Interviewer: The target is a DUF2442 domain-containing protein from Gammaproteobacteria.

Target sequence: MVITVKAAKYLENYRLSLVFDSGESGHVDLQDLVFKYDAASPLRDINYFKTFRLDEWATVIWDCGFDVSPETLYERATGKRVNWLQ

Starting nanobody, numbered sequentially along the chain: QVQLQESGGGLVQPGGSLRLSCAASGFTVSKAIMGWFRQAPGKEREFVAASSWRRGRTNYADSVKGRFTISTDNAKNTVYLQMNSLNSGDTAVYYCAAILGVDLSDLRGPPYDYWGQGTQVTVSS

This is the structural model for those sequences.
């Protein structure tokens, strides 16, 4: 089963509220990823972080080239695991 | 559990070719940054090649550009490194590495989280 992000909204700091096509919802904190990679450094400015978009494959993306997979978002937001090989 | 297993190394003559394989389990390569690194005796590990999953980018070290090609087979969940026109400077242990769940504009600089055990490539006349 493919998990996709239906909606994403900014909450606070580096956190998003997510709704998945499964009907499940949850919050995700992306601070660790934002500060781990130099390529994500533009996101450290909260105003830039808020410019995220959902692309046509339900990936959360930023124009600077930092993208987060729906599977990662799901696992972080719900605490449930995605079967990567089905 | 994330695992990477390299294979395909061996002894080859200068000018020869090898294809390395990296079988992945515990994640899908179609949602990962996959990279190849190598380490020769007495040298630091160096970047060889990497591919992104969302942006479709590939990046190669200057020393291998035009000779090596990274590719994937999503059905087998496997990443390859095709190595052509090999020379003695390519002798090293080659490692497969992965960054899961994100895509990045820089594929050579970031820390890779998961590593295989390596496969030896030896180029000798």
């Amino acid at each position: 089963m493919v998990i996709t992000v239906k909606a994403a909204k900014y909450l606070e700091n580096y956190r998003l509220s997510l709704v998945f096509d499964s009907g499940e919802s949850g919050h995700v904190d992306l601070q660790d990823l934002v500060f781990k990679y130099d390529a994500a450094s533009p996101l450290r400015d909260i105003n830039y972080f808020k410019t995220f978009r959902l692309d046509e494959w339900a990936t959360v993306i930023w124009d600077c080239g930092f993208d987060v997979s729906p599977e990662t978002l799901y696992e972080r937001a719900t605490g449930k695991r995605v079967n990567w090989l089905q | 559990q994330v695992q990477l297993q390299e294979s395909g190394g061996g002894l080859v003559q200068p000018g020869g070719s090898l294809r390395l394989s990296c079988a992945a389990s515990g994640f899908t390569v179609s949602k990962a940054i996959m990279g190849w690194f190598r380490q020769a005796p007495g040298k630091e590990r160096e970047f060889v090649a990497a591919s992104s999953w969302r942006r479709g980018r590939t990046n190669y070290a200057d020393s291998v550009k035009g000779r090596f090609t990274i590719s994937t087979d999503n059905a087998k969940n496997t990443v390859y490194l095709q190595m052509n026109s090999l020379n003695s400077g390519d002798t090293a242990v080659y490692y497969c590495a992965a960054i899961l769940g994100v895509d990045l504009s820089d594929l050579r600089g970031p820390p890779y989280d998961y590593w295989g055990q390596g496969t030896q490539v030896t180029v000798s006349s």

All the structures here are computed, so every effect on binding is a prediction, not a measurement.

Should W53->H with P111->V go into the affinity-maturation round?

Designer: No, the pair is predicted to undermine binding badly. The binder's W53, in CDR2, rests against the target's S69, and P111, in CDR3, against the target's K36 and Y37. Neither replacement keeps a steady contact, and the binder's R54 and R55 lose some of theirs. Either mutation could be responsible.

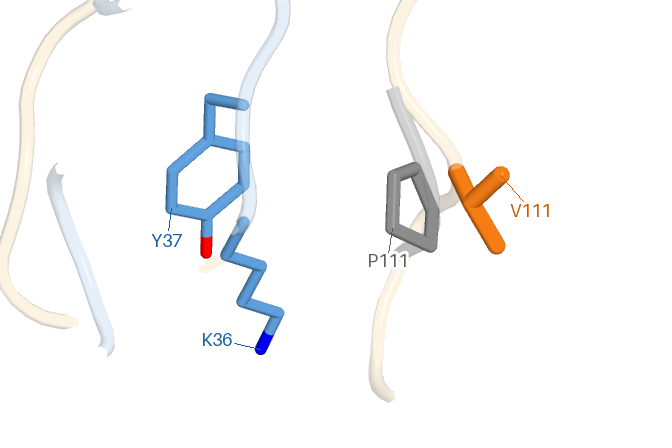
P111->V beside the target's K36 and Y37, with the old side chain gray, the new one orange and target residues blue. Throughout, dashed lines are the polar contacts of just the one model drawn; the description keeps to bonds found in a majority of the models.

Interviewer: Is a variant with K31->N, V102->G and L104->Y a stronger or weaker binder than the current lead, the starting design?

Designer: Much weaker, the prediction says. In the lead, K31 of CDR1 forms a salt bridge with the target's E71, while V102 and L104 of CDR3 cover the target's Y37 and F66. The variant docks differently, with N31 on the target's T51 and Y104 on its A7. Losing a charge and a hydrophobic side chain together may unseat it.

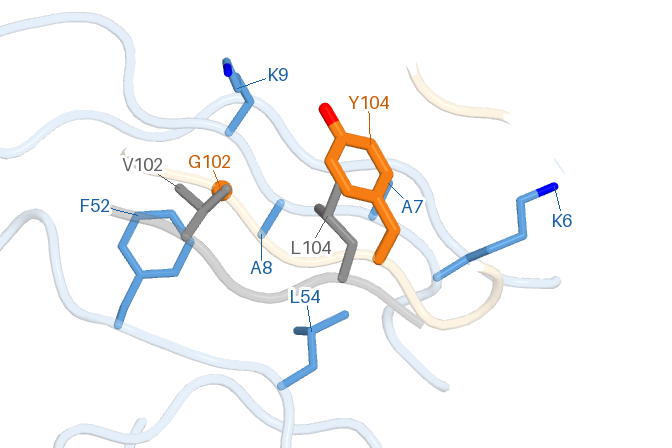
L104->Y and V102->G, with the old binder laid onto the new pose, near the target's A7, A8, K9 and F52.

Interviewer: Do I99->K and G101->V weaken binding?

Designer: Yes, severely in the model, which finds no reliable pose. The lead's I99 lies against the target's Y37, and the backbone of G101 hydrogen-bonds to the target's S69. Lysine brings charge to a hydrophobic contact, and valine may crowd a close backbone approach.

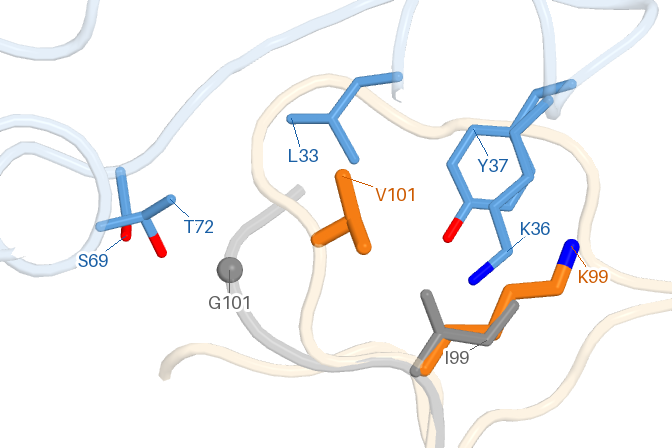
G101->V and I99->K, laid onto the earlier pose, near the target's Y37, S69 and T72.

Interviewer: Is G101->R with V102->L bad news for binding?

Designer: Very bad news, as predicted: again no trustworthy complex emerges. Both mutations add bulk where CDR3 meets the target's S69, Y37 and F66. Leucine is hydrophobic like valine, so I suspect a lack of room, though arginine's charge may matter too.

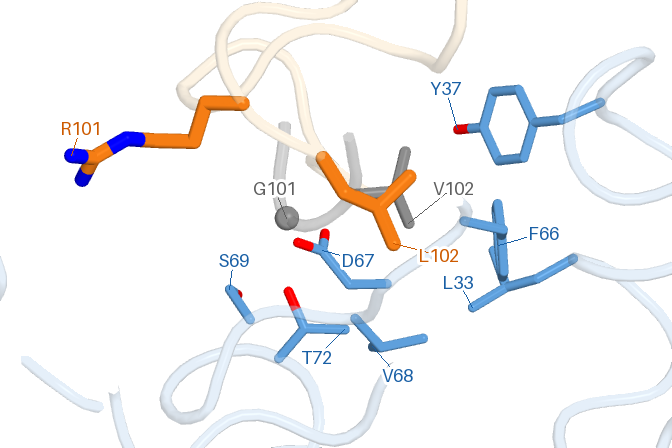
V102->L and G101->R near the target's Y37, F66 and S69.

Interviewer: Does the variant with L104->M, S105->P and G109->K bind less well than the lead?

Designer: No, it is predicted to bind better, and it becomes the current lead. M104 keeps leucine's contacts with the target's Y37, A39 and F66. P105 settles on the target's G65, which serine only grazed, and may stiffen CDR3. K109 has no steady partner. In CDR2, R54 switches its salt bridge from the target's D55 to D67, and R55 picks up D55. No single mutation can take the credit.

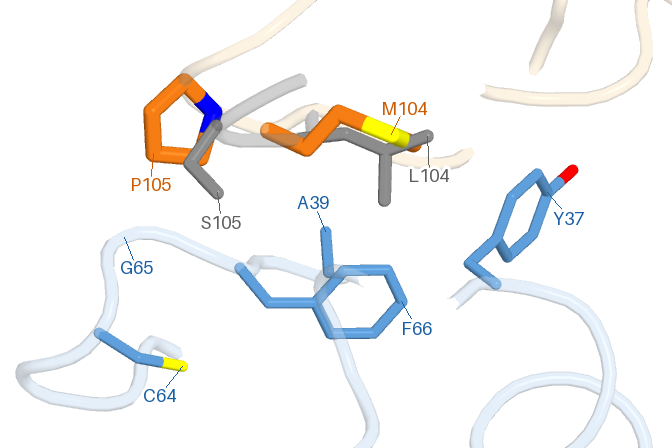
L104->M and S105->P against the target's Y37, A39, G65 and F66.

Interviewer: Is binding diminished by V102->G, M104->Y and P105->S?

Designer: Yes, it is expected to fall sharply, with no convincing pose left. Glycine removes the side chain that touches the target's L33, Y37 and F66, and serine gives up the proline ring on its G65. That may leave the loop too loose, and tyrosine's role can't be separated out.

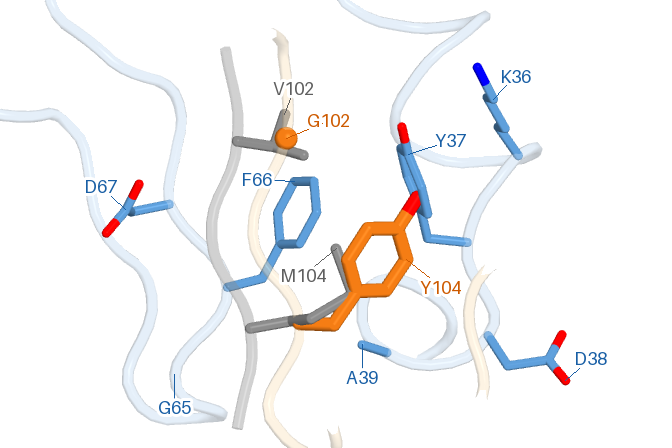
M104->Y and V102->G, laid onto the earlier pose, near the target's Y37, A39 and F66.

Interviewer: Should T28->P with M104->Y go into affinity maturation?

Designer: It's optional; predicted binding is about the same, and the lead stays. P28, in CDR1, leans on the target's W84 where threonine hydrogen-bonded to its backbone. Y104 keeps the target's A39 and F66 but leaves Y37. The binder's K109 reaches A39, and its P110 moves from Y37 to a backbone hydrogen bond with D38. Gains and losses seem to cancel.

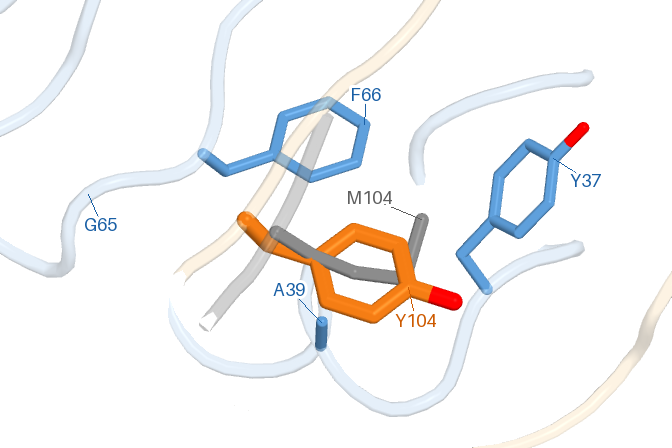
M104->Y near the target's Y37, A39, G65 and F66.

Interviewer: Which better describes the variant with F27->M and R54->K, stronger or weaker?

Designer: Neither; it is modelled as roughly equivalent, so the lead is unchanged. M27 gives up phenylalanine's contact with the target's W84 and only brushes L85. K54 forms a salt bridge with the target's D55 in place of D67. Keeping a positive charge near these aspartates may matter more than the exact pairing.

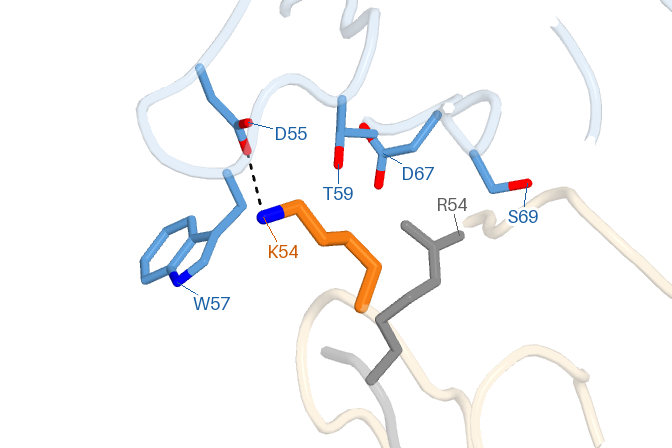
R54->K among the target's D55, T59, D67 and S69.

Interviewer: Do K31->M and V102->H weaken binding?

Designer: Yes, the predicted loss is large, and the binder has no dependable placement. Methionine cannot replace the salt bridge to the target's E71, and histidine puts a larger, polar ring where valine meets the target's L33, Y37 and F66. Either could be costly.

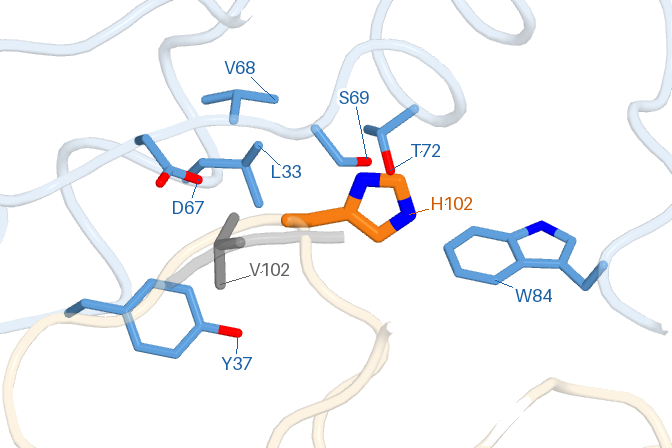
V102->H, laid onto the earlier pose, near the target's L33, Y37 and V68.

Interviewer: Is K31->R with M104->Y bad news?

Designer: No, it's good news in the prediction, and this is the new lead. R31 lies against the target's W84, although lysine's salt bridge to E71 is gone. Y104 sits on the target's A39 and F66, the binder's K109 touches D38 and A39, and its P110 again bonds to D38's backbone. Since tyrosine paired with T28->P was neutral, arginine may contribute, perhaps by laying its flat end on the tryptophan.

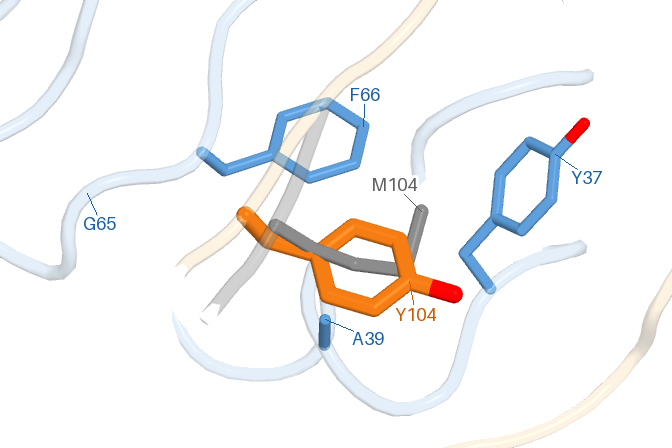
M104->Y beside the target's A39 and F66, with Y37 and G65 nearby.

Interviewer: Does the variant with R57->N, G101->K and P110->R bind less well?

Designer: Yes, far less well by prediction, with no credible pose. The lead's R57, in CDR2, only skims the target's G65, but G101 and P110 make backbone hydrogen bonds to its S69 and D38. Long, charged side chains at those two positions could disturb the loop shape that the bonds require.

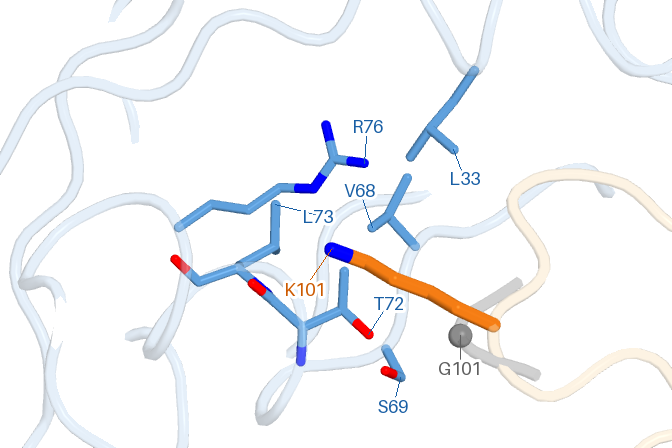
G101->K, laid onto the earlier pose, near the target's V68, S69 and T72.

Interviewer: Is binding diminished with V102->L, P105->S and K109->N?

Designer: Yes, greatly in the model, and the pose becomes uncertain. The lead's V102 fits against the target's Y37, F66 and V68, P105 against G65, and K109 against D38 and A39. Leucine could crowd its site while the other two mutations loosen the loop's hold.

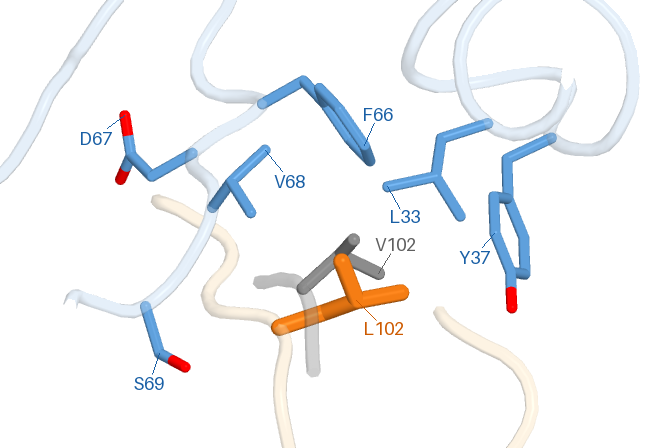
V102->L near the target's L33, Y37, F66 and V68.

Interviewer: Should L100->Y with Y104->H go into affinity maturation?

Designer: No, it is predicted to undermine binding. Position 100, in CDR3, makes only glancing contact with either side chain. H104 still touches the target's A39 and F66, but the binder's K109 loses D38 and A39, and its P110 loses the backbone bond to D38. The smaller ring may support that stretch of loop less well.

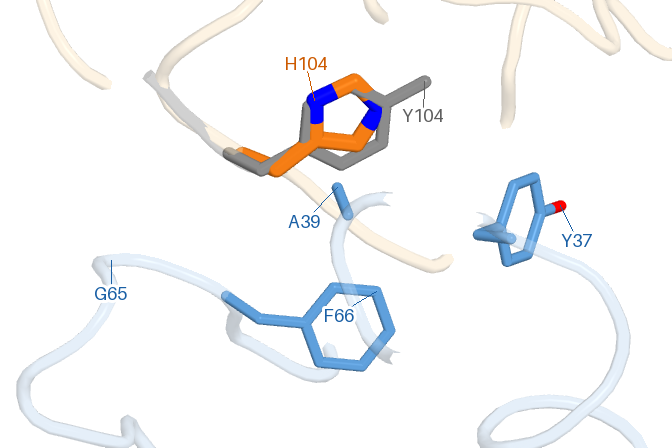
Y104->H near the target's Y37, A39, G65 and F66.

Interviewer: Do R31->E and R55->V make a stronger binder or a weaker one?

Designer: A far weaker one is predicted, with no settled pose. The lead's R55 forms salt bridges with the target's D55 and D67 and lies on its W57; valine lacks both the charge and the reach. Glutamate replaces the arginine on the target's W84 and may be repelled by nearby E71.

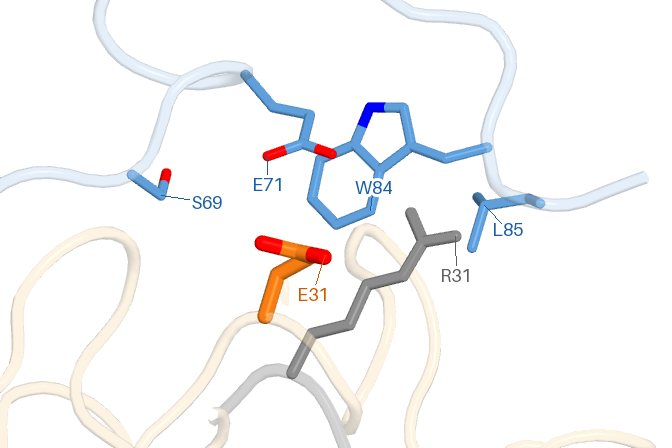
R31->E near the target's S69, E71, W84 and L85.

Interviewer: Do R31->I, R55->F and G101->R weaken binding?

Designer: Yes, drastically in the prediction, and no reliable complex forms. Isoleucine replaces the arginine on the target's W84, phenylalanine cannot pair with its D55 and D67, and arginine adds bulk beside its S69. Every replacement of G101 has lost the pose, though always alongside other mutations.

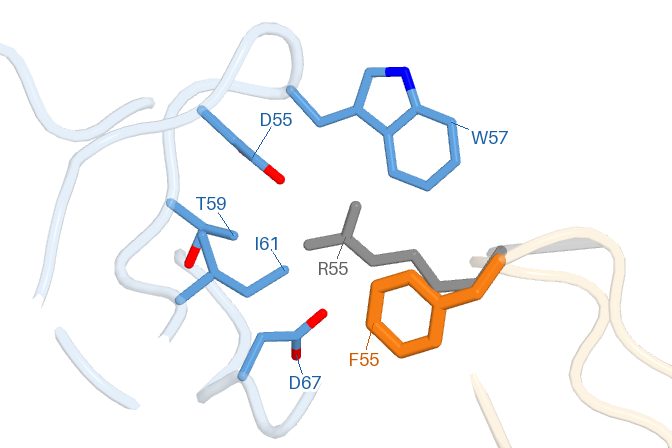
R55->F, laid onto the earlier pose, near the target's D55, W57 and D67.

Interviewer: Is T28->P with W53->V bad news?

Designer: No, it's predicted to be good news, and both carry forward into the new lead. T28 had no steady contact in the previous lead, whereas P28 rests its ring on the target's W84, a plausible hydrophobic gain. Neither W53 nor V53 holds a steady contact. T28->P also appeared in a neutral variant, so the contacts don't fully explain the improvement.

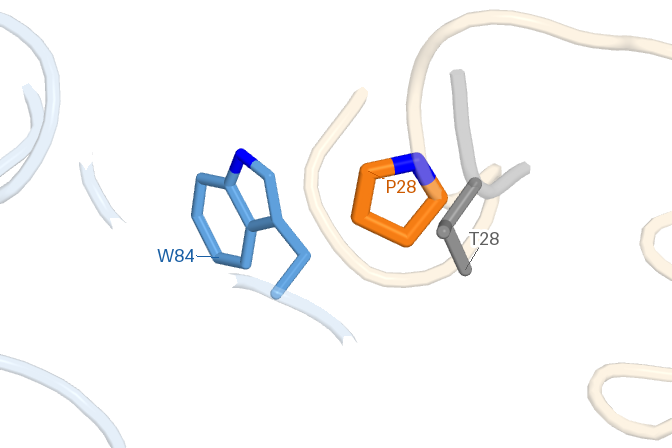
T28->P beside the target's W84.

Interviewer: Does the variant with V102->L and P110->A bind less well?

Designer: Yes, much less well, as modelled. L102 still touches the target's Y37 and F66, but A110 loses proline's contact and backbone bond with D38. The binder's I99 leaves Y37, and its K109 leaves D38 and A39, despite some new contacts elsewhere. Leucine may displace the loop, or alanine may relax it.

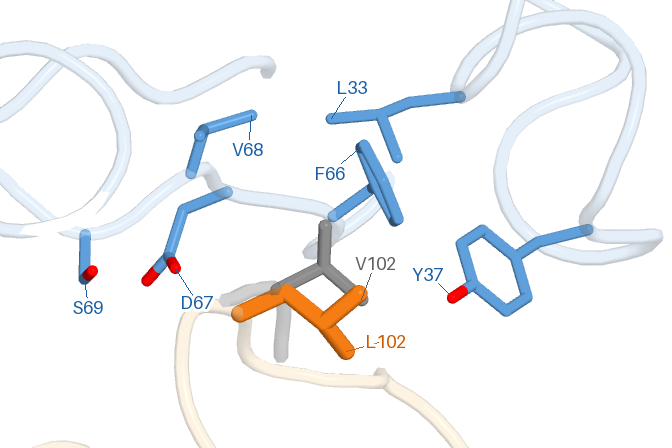
V102->L against the target's Y37 and F66, with L33 and V68 nearby.

Interviewer: Is binding diminished by L100->I with Y104->F?

Designer: Yes, predicted binding drops, so the lead stands. I100 has no steady contact, where leucine grazed the target's Y37. F104 adds Y37 to its contacts with the target's A39 and F66, yet the binder's I99 and K109 lose their partners. Tyrosine's hydroxyl may help position the loop, but both moves away from Y104 also changed L100.

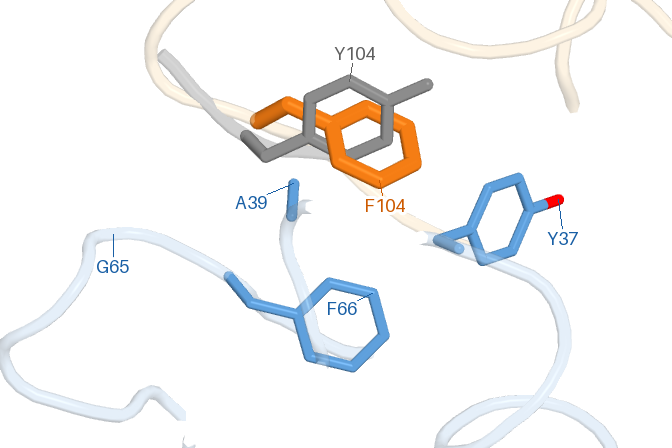
Y104->F against the target's Y37, A39 and F66.

Interviewer: Which design comes out best overall?

Designer: The current lead, which differs from the start by T28->P, K31->R, W53->V, L104->Y, S105->P and G109->K. It is predicted to bind far better than the start, with a confidently modelled interface.

Final sequence: QVQLQESGGGLVQPGGSLRLSCAASGFPVSRAIMGWFRQAPGKEREFVAASSVRRGRTNYADSVKGRFTISTDNAKNTVYLQMNSLNSGDTAVYYCAAILGVDYPDLRKPPYDYWGQGTQVTVSS

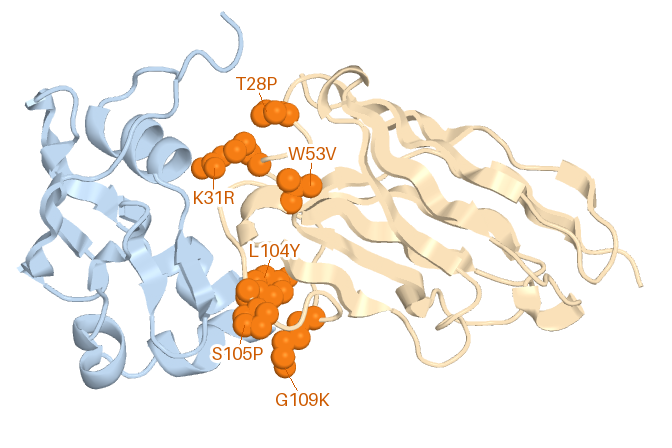
The whole final complex, with the target pale blue, the binder pale orange and the side chains that differ from the start as orange spheres.

Interviewer: What does this target want from a binder?

Designer: The predictions favor a closely fitted CDR3. That means glycine at 101 and a backbone that hydrogen-bonds through G101 and D103 to the target's S69 and D67. I99, a compact V102 and Y104 cover the hydrophobic patch of the target's Y37, A39 and F66. P105 sits on G65, K109 and P110 hold the D38 region, P111 lies on K36 and Y37, and D113 pairs with K36.

Around that loop, they favor positive side chains at binder positions 54 and 55, facing the target's D55 and D67. In CDR1, they favor P28 and R31 on the target's W84, with R31 also forming a salt bridge to E71 in the final model.

They argue against adding a side chain at 101, resizing V102, removing the positive charge at 31 or 55, and replacing the CDR3 prolines. Because the mutations always came in groups, each of these preferences is an inference.